# Tuning a helical minibinder against CopC

The target is copper resistance protein CopC from Hyphomicrobiales.

Target sequence: MPHFETLPGPAQKAERPILLAHAIVVRTSPAQDGVAAGNIGKVDVWYDAGIRDAFAALAVISASGERVDKRDAAIDRADPAHVSVSVNPLGPGKYTVRYRALSADGHLVSGAWDFEVRP

Starting binder: QRLTPRERRLRRKIRAALRLERERQRERRAWDAWYRRQLASGRLSPADRRRLIRQHRAFVRDYRQRMRDLHEVMYAILFLEGDPASIARVLQ

Predicted complex (target, then binder):
Amino acid sequence: MPHFETLPGPAQKAERPILLAHAIVVRTSPAQDGVAAGNIGKVDVWYDAGIRDAFAALAVISASGERVDKRDAAIDRADPAHVSVSVNPLGPGKYTVRYRALSADGHLVSGAWDFEVRP
Amino acid sequence: QRLTPRERRLRRKIRAALRLERERQRERRAWDAWYRRQLASGRLSPADRRRLIRQHRAFVRDYRQRMRDLHEVMYAILFLEGDPASIARVLQ
Repeated sequence: MPHFETLPGPAQKAERPILLAHAIVVRTSPAQDGVAAGNIGKVDVWYDAGIRDAFAALAVISASGERVDKRDAAIDRADPAHVSVSVNPLGPGKYTVRYRALSADGHLVSGAWDFEVRP
Repeated sequence: QRLTPRERRLRRKIRAALRLERERQRERRAWDAWYRRQLASGRLSPADRRRLIRQHRAFVRDYRQRMRDLHEVMYAILFLEGDPASIARVLQ
């Protein structure tokens, strides 16, 4: 008869089941190191797992350090792995997008990517 | 005091984070209480006692990591989406 390691205890809600991988960024718009129009209106990130709606942060910063997003990061209602933030019209230059999120399985995802707007 | 739509989104995010924090704290307290009861019972073989200690240690490590992750996202929400005036209004 098999003996399981589990001792009796309070039920544990699994925010990160043993079989799930940590969440990672699988797609961005604009593309990493890509070129975008200044009038794109928004910036997007897609994760490989759903994000808890309250736990998504996404910011866009100009080369001079100015914050250019509208501080309205939100999860796409049709796709909980998709987060977007609105941006002001962008002048020419390099931009850094910073992201942080807590995936549905409770794992932190954070990082940054760059894109460029040409004259 | 009326909140803007941005301030309402910020409040929802902060409140959701605080609810999750409280839930995880309750889970930690329930595990600790159960753990102390098992140790105090005097009914554990030496092997079972070692397994229990390992299980609780693993739970505490996971709990600490998940709380660090939660707090880092809470900080990101406040810093990246809030500003001092908005945070003050939302927390009243």

All structures here are computed, so every effect on binding is a prediction rather than a measurement.

## Step 1: Arg51Ala and Leu80Trp

Making Arg51Ala and Leu80Trp in the binder's second helix is expected to enhance affinity over the starting design. Leu80 rests against target Ala59, whereas tryptophan spreads across two target strands, covering Ala57, Ala59, Arg98, Tyr99 and Arg100. Its backbone still hydrogen-bonds to target Arg67 and Arg71.

Binder position 51 gives up only a glancing contact with target Leu7. The broad indole ring is therefore the likelier contributor, although the substitutions are not tested separately. This variant becomes the incumbent, the design that the next step builds on.

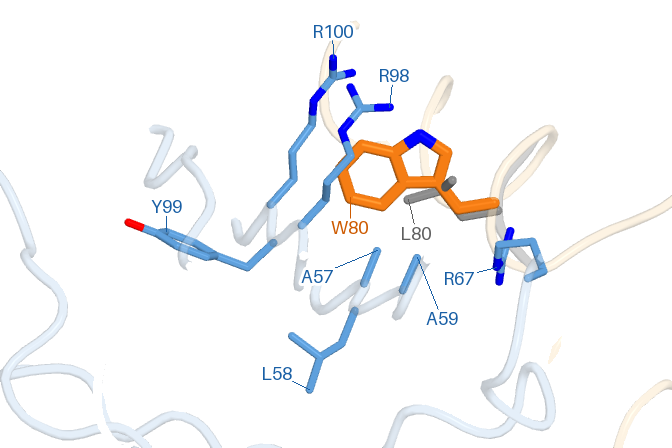
Leu80Trp beside target Ala57, Ala59 and Arg98 to Arg100, with the old side chain gray, the new one orange and target residues blue. Only one of the repeated predictions is pictured each time, with dashes for its possible hydrogen bonds; only those that persist from model to model count as bonds in the text.

## Step 2: Leu20Tyr and Trp80Tyr

With Leu20Tyr and Trp80Tyr, expected affinity is essentially unchanged, and the incumbent stays. In the binder's first helix, Tyr20 meets target Phe55 as leucine does. Tyr80 covers much the same strand surface as tryptophan, adding target Leu58 and losing Tyr99, which suggests that either aromatic ring suits this patch.

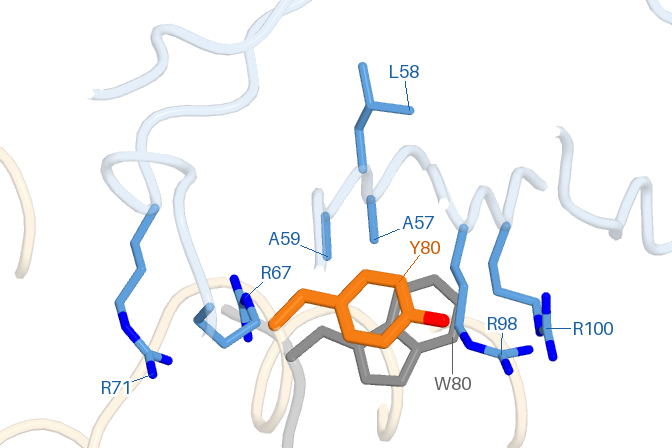
Trp80Tyr with target Ala57 to Ala59, Arg98 and Arg100.

## Step 3: Lys13Leu and Arg24Val

Lys13Leu plus Arg24Val is expected to reduce affinity sharply, so neither is kept. In the incumbent, binder Lys13 lies against target Ala54 and hydrogen-bonds to the backbone of Ala56 and Ala73, while binder Arg24 only grazes target Gly106. The variant cannot be placed reliably on CopC. Leucine's inability to donate side-chain hydrogen bonds is a plausible cause.

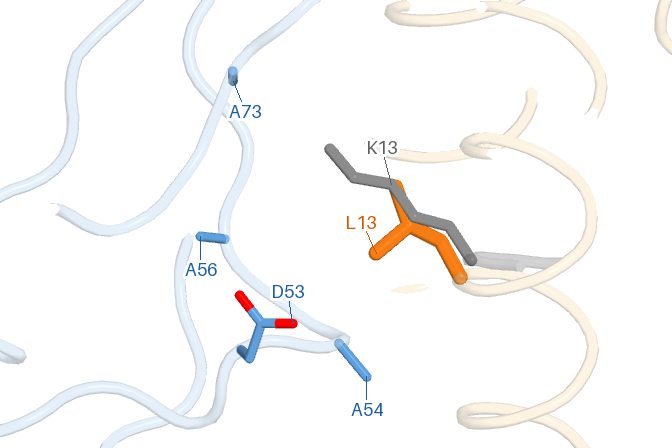
Lys13Leu near target Asp53, Ala54, Ala56 and Ala73.

## Step 4: Trp31Pro and Leu70Val

Reduced affinity is expected from Trp31Pro with Leu70Val, and the pair is dropped. Binder Trp31 touches Pro10 and Lys13 of the target, but proline reaches only Pro10. Val70 loses leucine's faint contact with target Phe55, and binder Arg66 loses its hydrogen bond to the target Asp105 backbone. Both new side chains are smaller, and proline may also strain the first helix.

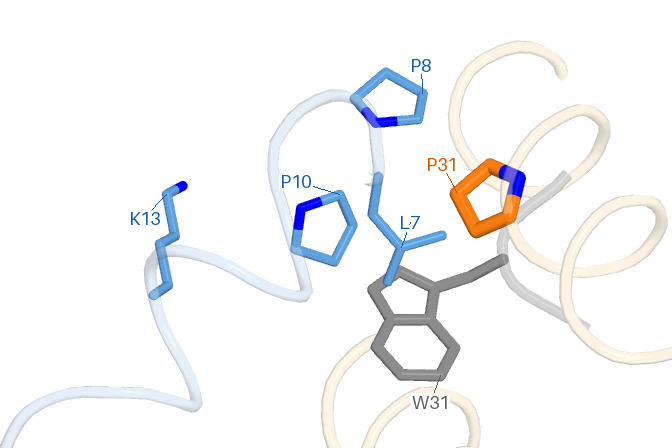
Trp31Pro alongside target Leu7, Pro8, Pro10 and Lys13.

## Step 5: Trp80Asp and Glu81Asp

Together, Trp80Asp and Glu81Asp are expected to reduce affinity greatly, leaving the incumbent in place. No dependable bound arrangement emerges, so the explanation rests on what is removed. A short, charged aspartate is unlikely to replace tryptophan's wide coverage of the target strands. Shortening binder Glu81 may also cost its contact with target Ala57.

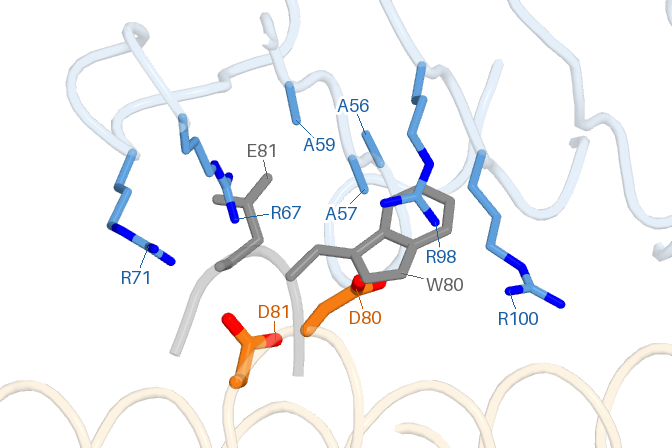
Trp80Asp and Glu81Asp with target Ala57, Ala59, Arg67, Arg71, Arg98 and Arg100.

## Step 6: Asp69Ile and Glu72Trp

Combining Asp69Ile with Glu72Trp brings a large expected reduction in affinity, and both are discarded. Binder Asp69 hydrogen-bonds to the backbone of target Leu108, and binder Glu72 forms a salt bridge with target Arg100. The variant's position on the target is uncertain, but neither hydrophobic replacement offers a carboxylate. This strand region probably needs its polar partners.

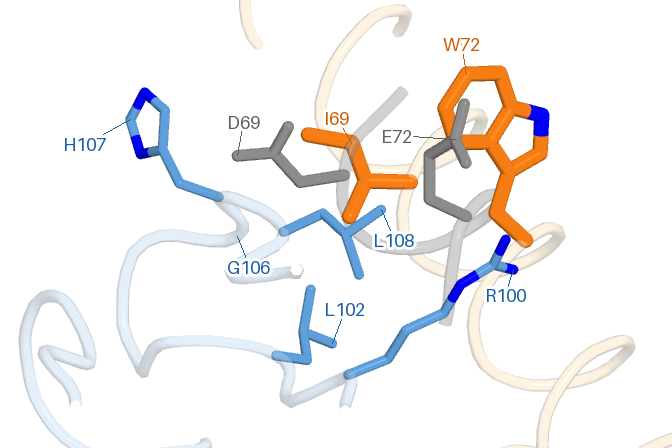
Asp69Ile and Glu72Trp near target Arg100, Leu102 and Gly106 to Leu108.

## Step 7: Lys13Arg and Phe59Tyr

Lys13Arg and Phe59Tyr are expected to leave affinity about level, so they are not adopted. Binder Arg13 still lies against target Ala54 and donates hydrogen bonds to the target backbone, now at Ala54 and Ala56 instead of Ala56 and Ala73. Another long, positive donor apparently serves here. Binder position 59 loses only a marginal contact with the target's own Lys13.

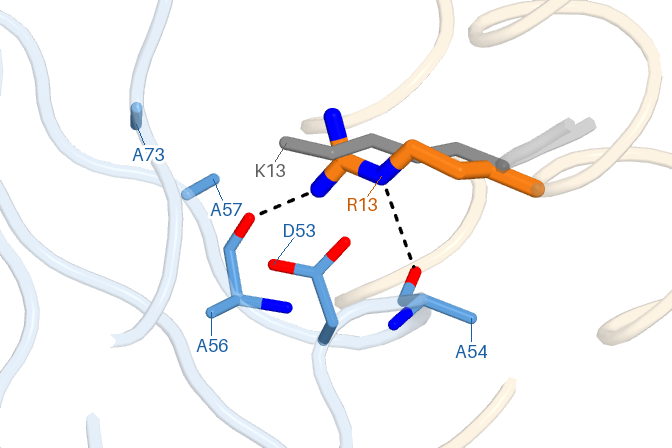
Lys13Arg among target Asp53, Ala54, Ala56, Ala57 and Ala73.

## Step 8: Lys13Met and Trp31Glu

The pairing of Lys13Met and Trp31Glu is expected to reduce affinity severely and is rejected. Methionine preserves the contact with target Ala54 but lacks lysine's hydrogen bonds, while Glu31 has no lasting contact with target Pro10 or its neighbors. The binder shifts, and its Glu72 loses the salt bridge to target Arg100. A new bridge from binder Glu81 to target Arg67 apparently cannot compensate. Either substitution could drive the loss.

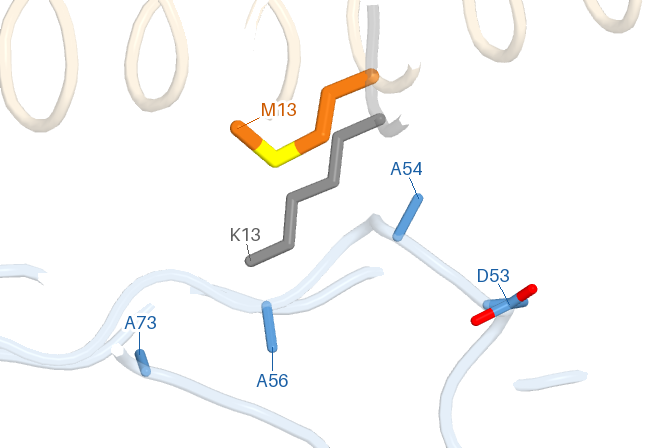
Lys13Met beside target Asp53, Ala54, Ala56 and Ala73.

## Step 9: Arg9Glu and Ala16Ser

Introducing Arg9Glu and Ala16Ser into the first helix is expected to reduce affinity, so the incumbent stands. Binder Arg9 sits against target Asp72, whereas glutamate finds no stable partner, perhaps because like charges repel. Binder Ala16 nestles against target Phe55, but serine only skims that ring and Ala54. A hydroxyl may be a poor match for this nonpolar spot.

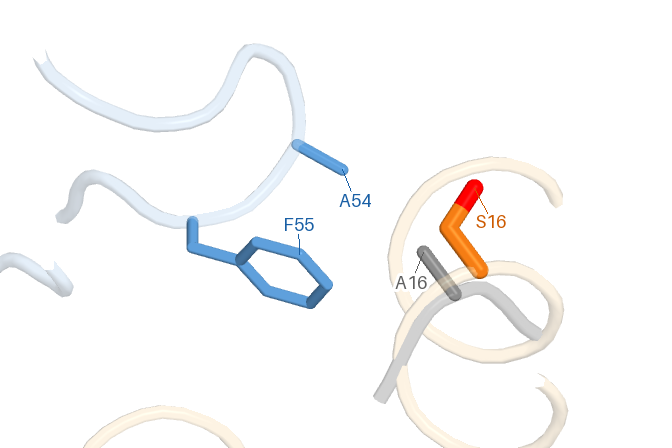
Ala16Ser next to target Ala54 and Phe55.

## Step 10: Gln55Arg and Val73Phe

Enhanced affinity is expected from Gln55Arg with Val73Phe, and both join the incumbent. Binder Val73 touches target Phe55, Ala101 and Leu102. Phenylalanine keeps these and adds Ala54, Ala56 and Arg100, probably filling the space between target loop and strand more completely. Binder Arg55 gains only a light touch on target Phe4, so the contacts point toward Phe73 without isolating its effect.

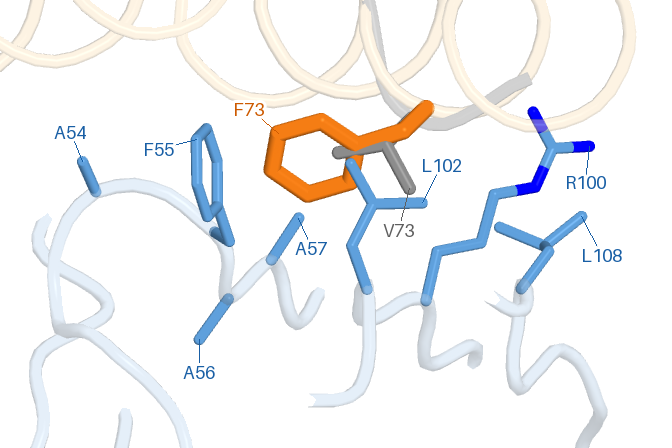
Val73Phe with target Ala54 to Ala57, Arg100, Leu102 and Leu108.

## Step 11: Arg55Glu and Trp80Met

Arg55Glu and Trp80Met are expected to reduce affinity, and neither carries forward. Methionine still covers target Ala57 to Ala59 but loses Arg98 to Arg100, and the binder shifts. This fits the idea that position 80 needs a ring to span both strands. Binder Glu55 also loses the slight contact with target Phe4, and its reversed charge may contribute.

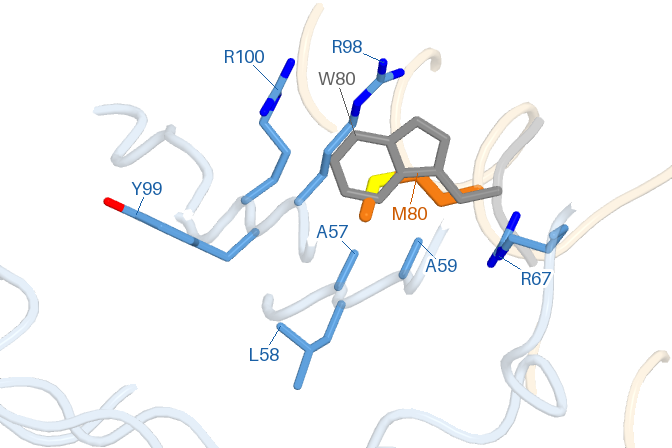
Trp80Met near target Ala57 to Ala59, Arg67 and Arg98 to Arg100.

## Step 12: Asp62Glu and Arg66Lys

Little change in affinity is expected from Asp62Glu and Arg66Lys, so the incumbent is retained. Neither acid at binder position 62 engages the target consistently. Binder Arg66 brushes target Asp105 to His107, while lysine hydrogen-bonds to the Asp105 backbone. Arginine makes that bond in earlier models too, so the two may be largely interchangeable.

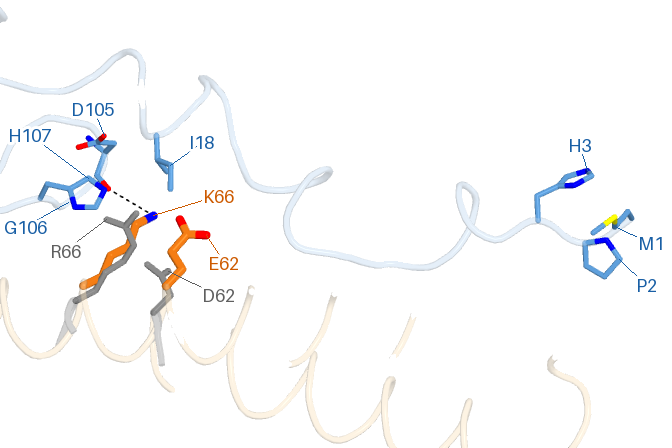
Arg66Lys and Asp62Glu with target Met1 to His3, Ile18 and Asp105 to His107.

## Step 13: Asp62Val and Tyr75Lys

Asp62Val with Tyr75Lys is expected to enhance affinity, making this the new incumbent. The contacts do not really explain why. Binder position 62 has no persistent target partner before or after, and Lys75, like the tyrosine, only grazes target Arg100. The one gain lies elsewhere, as binder Arg66 settles against target Gly106.

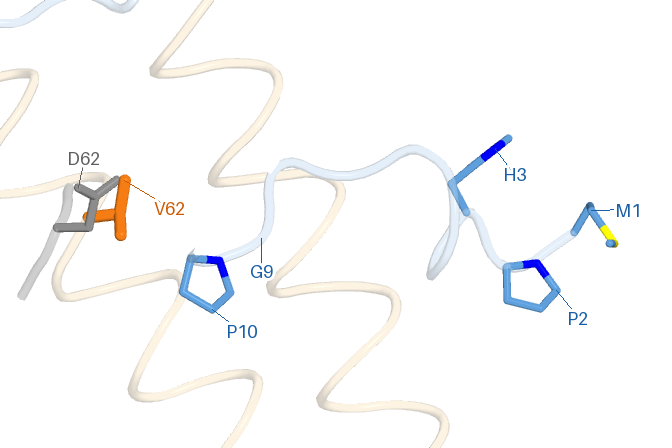
Asp62Val shown with target Met1 to His3, Gly9 and Pro10.

## Step 14: Glu81Gln

On its own, Glu81Gln is expected to enhance affinity, and it is kept. At the end of the second helix, glutamate only skims target Ala56, Arg71 and Ala73. Glutamine rests on Ala73 and hydrogen-bonds to the backbone of Arg71 and Ala73. Its amide is similar in size to the carboxylate but can donate hydrogen bonds, which probably suits this loop. Nearby, the backbone of binder Phe79 gains hydrogen bonds to target Arg67 and Arg71.

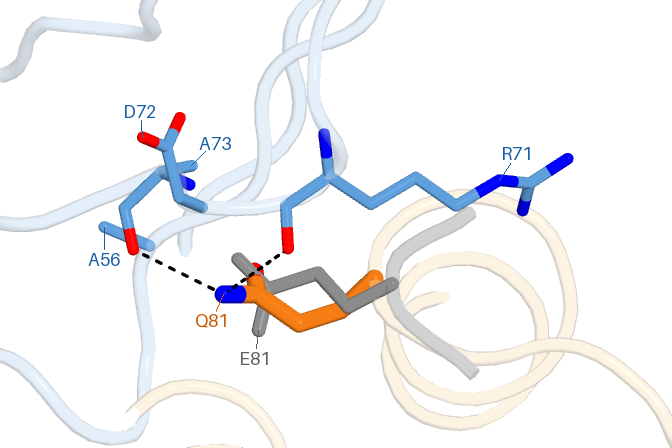
Glu81Gln beside target Ala56 and Arg71 to Ala73.

## Step 15: Arg9Lys and Ala76Arg

A steep reduction in affinity is expected from Arg9Lys with Ala76Arg, so both are set aside. In the incumbent, binder Arg9 forms a salt bridge with target Asp53 and touches Ala74, while binder Ala76 lies against target Arg100. The variant has no trustworthy placement. Arginine at 76 could crowd and repel Arg100, although lysine's shorter reach at 9 may also matter.

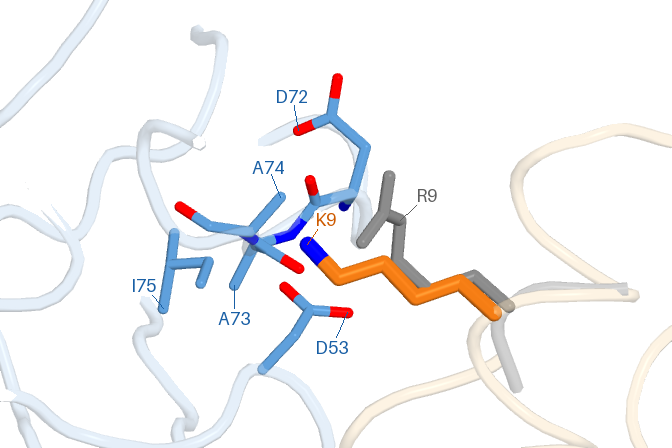
Arg9Lys, overlaid on the incumbent's pose, with target Asp53 and Asp72 to Ile75.

## Step 16: Leu20Val and Asp83Asn

Leu20Val and Asp83Asn are expected to reduce affinity substantially, and the incumbent remains. Binder Val20 still meets target Phe55, and binder loop residue 83 still brushes target Arg71. However, binder Trp80 and Gln81 both lose hydrogen bonds to Arg71. Removing a nearby negative charge might unsettle that arginine, or valine might fit the helix less well, but the substituted residues' own contacts do not explain so large an effect.

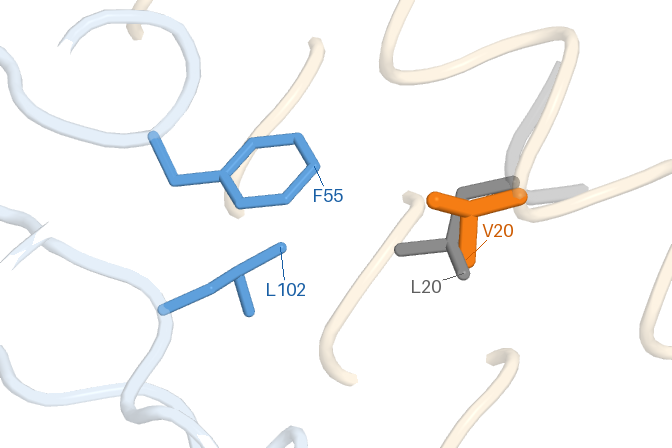
Leu20Val near target Phe55 and Leu102.

## The resulting design

The best design is the incumbent from step 14, carrying Arg51Ala, Gln55Arg, Asp62Val, Val73Phe, Tyr75Lys, Leu80Trp and Glu81Gln. Together these are expected to enhance affinity greatly over the start, and the interface is modeled with confidence.

Final binder: QRLTPRERRLRRKIRAALRLERERQRERRAWDAWYRRQLASGRLSPADRRALIRRHRAFVRVYRQRMRDLHEFMKAILFWQGDPASIARVLQ

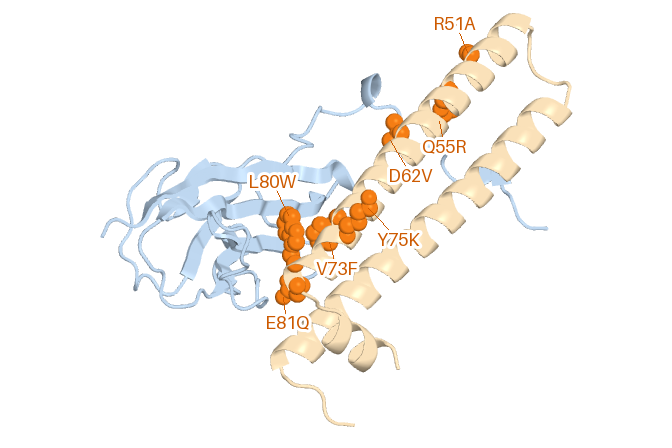
The whole final complex, with the target pale blue, the binder pale orange and side chains that differ from the start as orange spheres.

## What CopC wants from a binder

The predictions favor aromatic side chains on the second helix: phenylalanine at binder position 73, between target Phe55 and Leu102, and tryptophan at 80, across the strands bearing target Ala59 and Arg100. Tyrosine also appears acceptable at 80. On the first helix, binder Ala16 and Leu20 cover target Phe55, and Trp31 meets target Pro10.

Around this packing, the models favor polar partners for the target backbone: lysine or arginine at binder positions 13 and 66, aspartate at 69 and glutamine at 81. They also favor keeping the salt bridges from binder Glu72 to target Arg100 and from binder Arg9 to target Asp53.

Only Glu81Gln is tested alone, so the cautions are inferred from pairs. The predictions argue against nonpolar residues at binder positions 13, 69 and 72, losing the ring at 31 or 80, replacing Arg9, and putting a bulky positive residue at 76. Even a conservative-looking pair such as Leu20Val and Asp83Asn can carry a large predicted cost.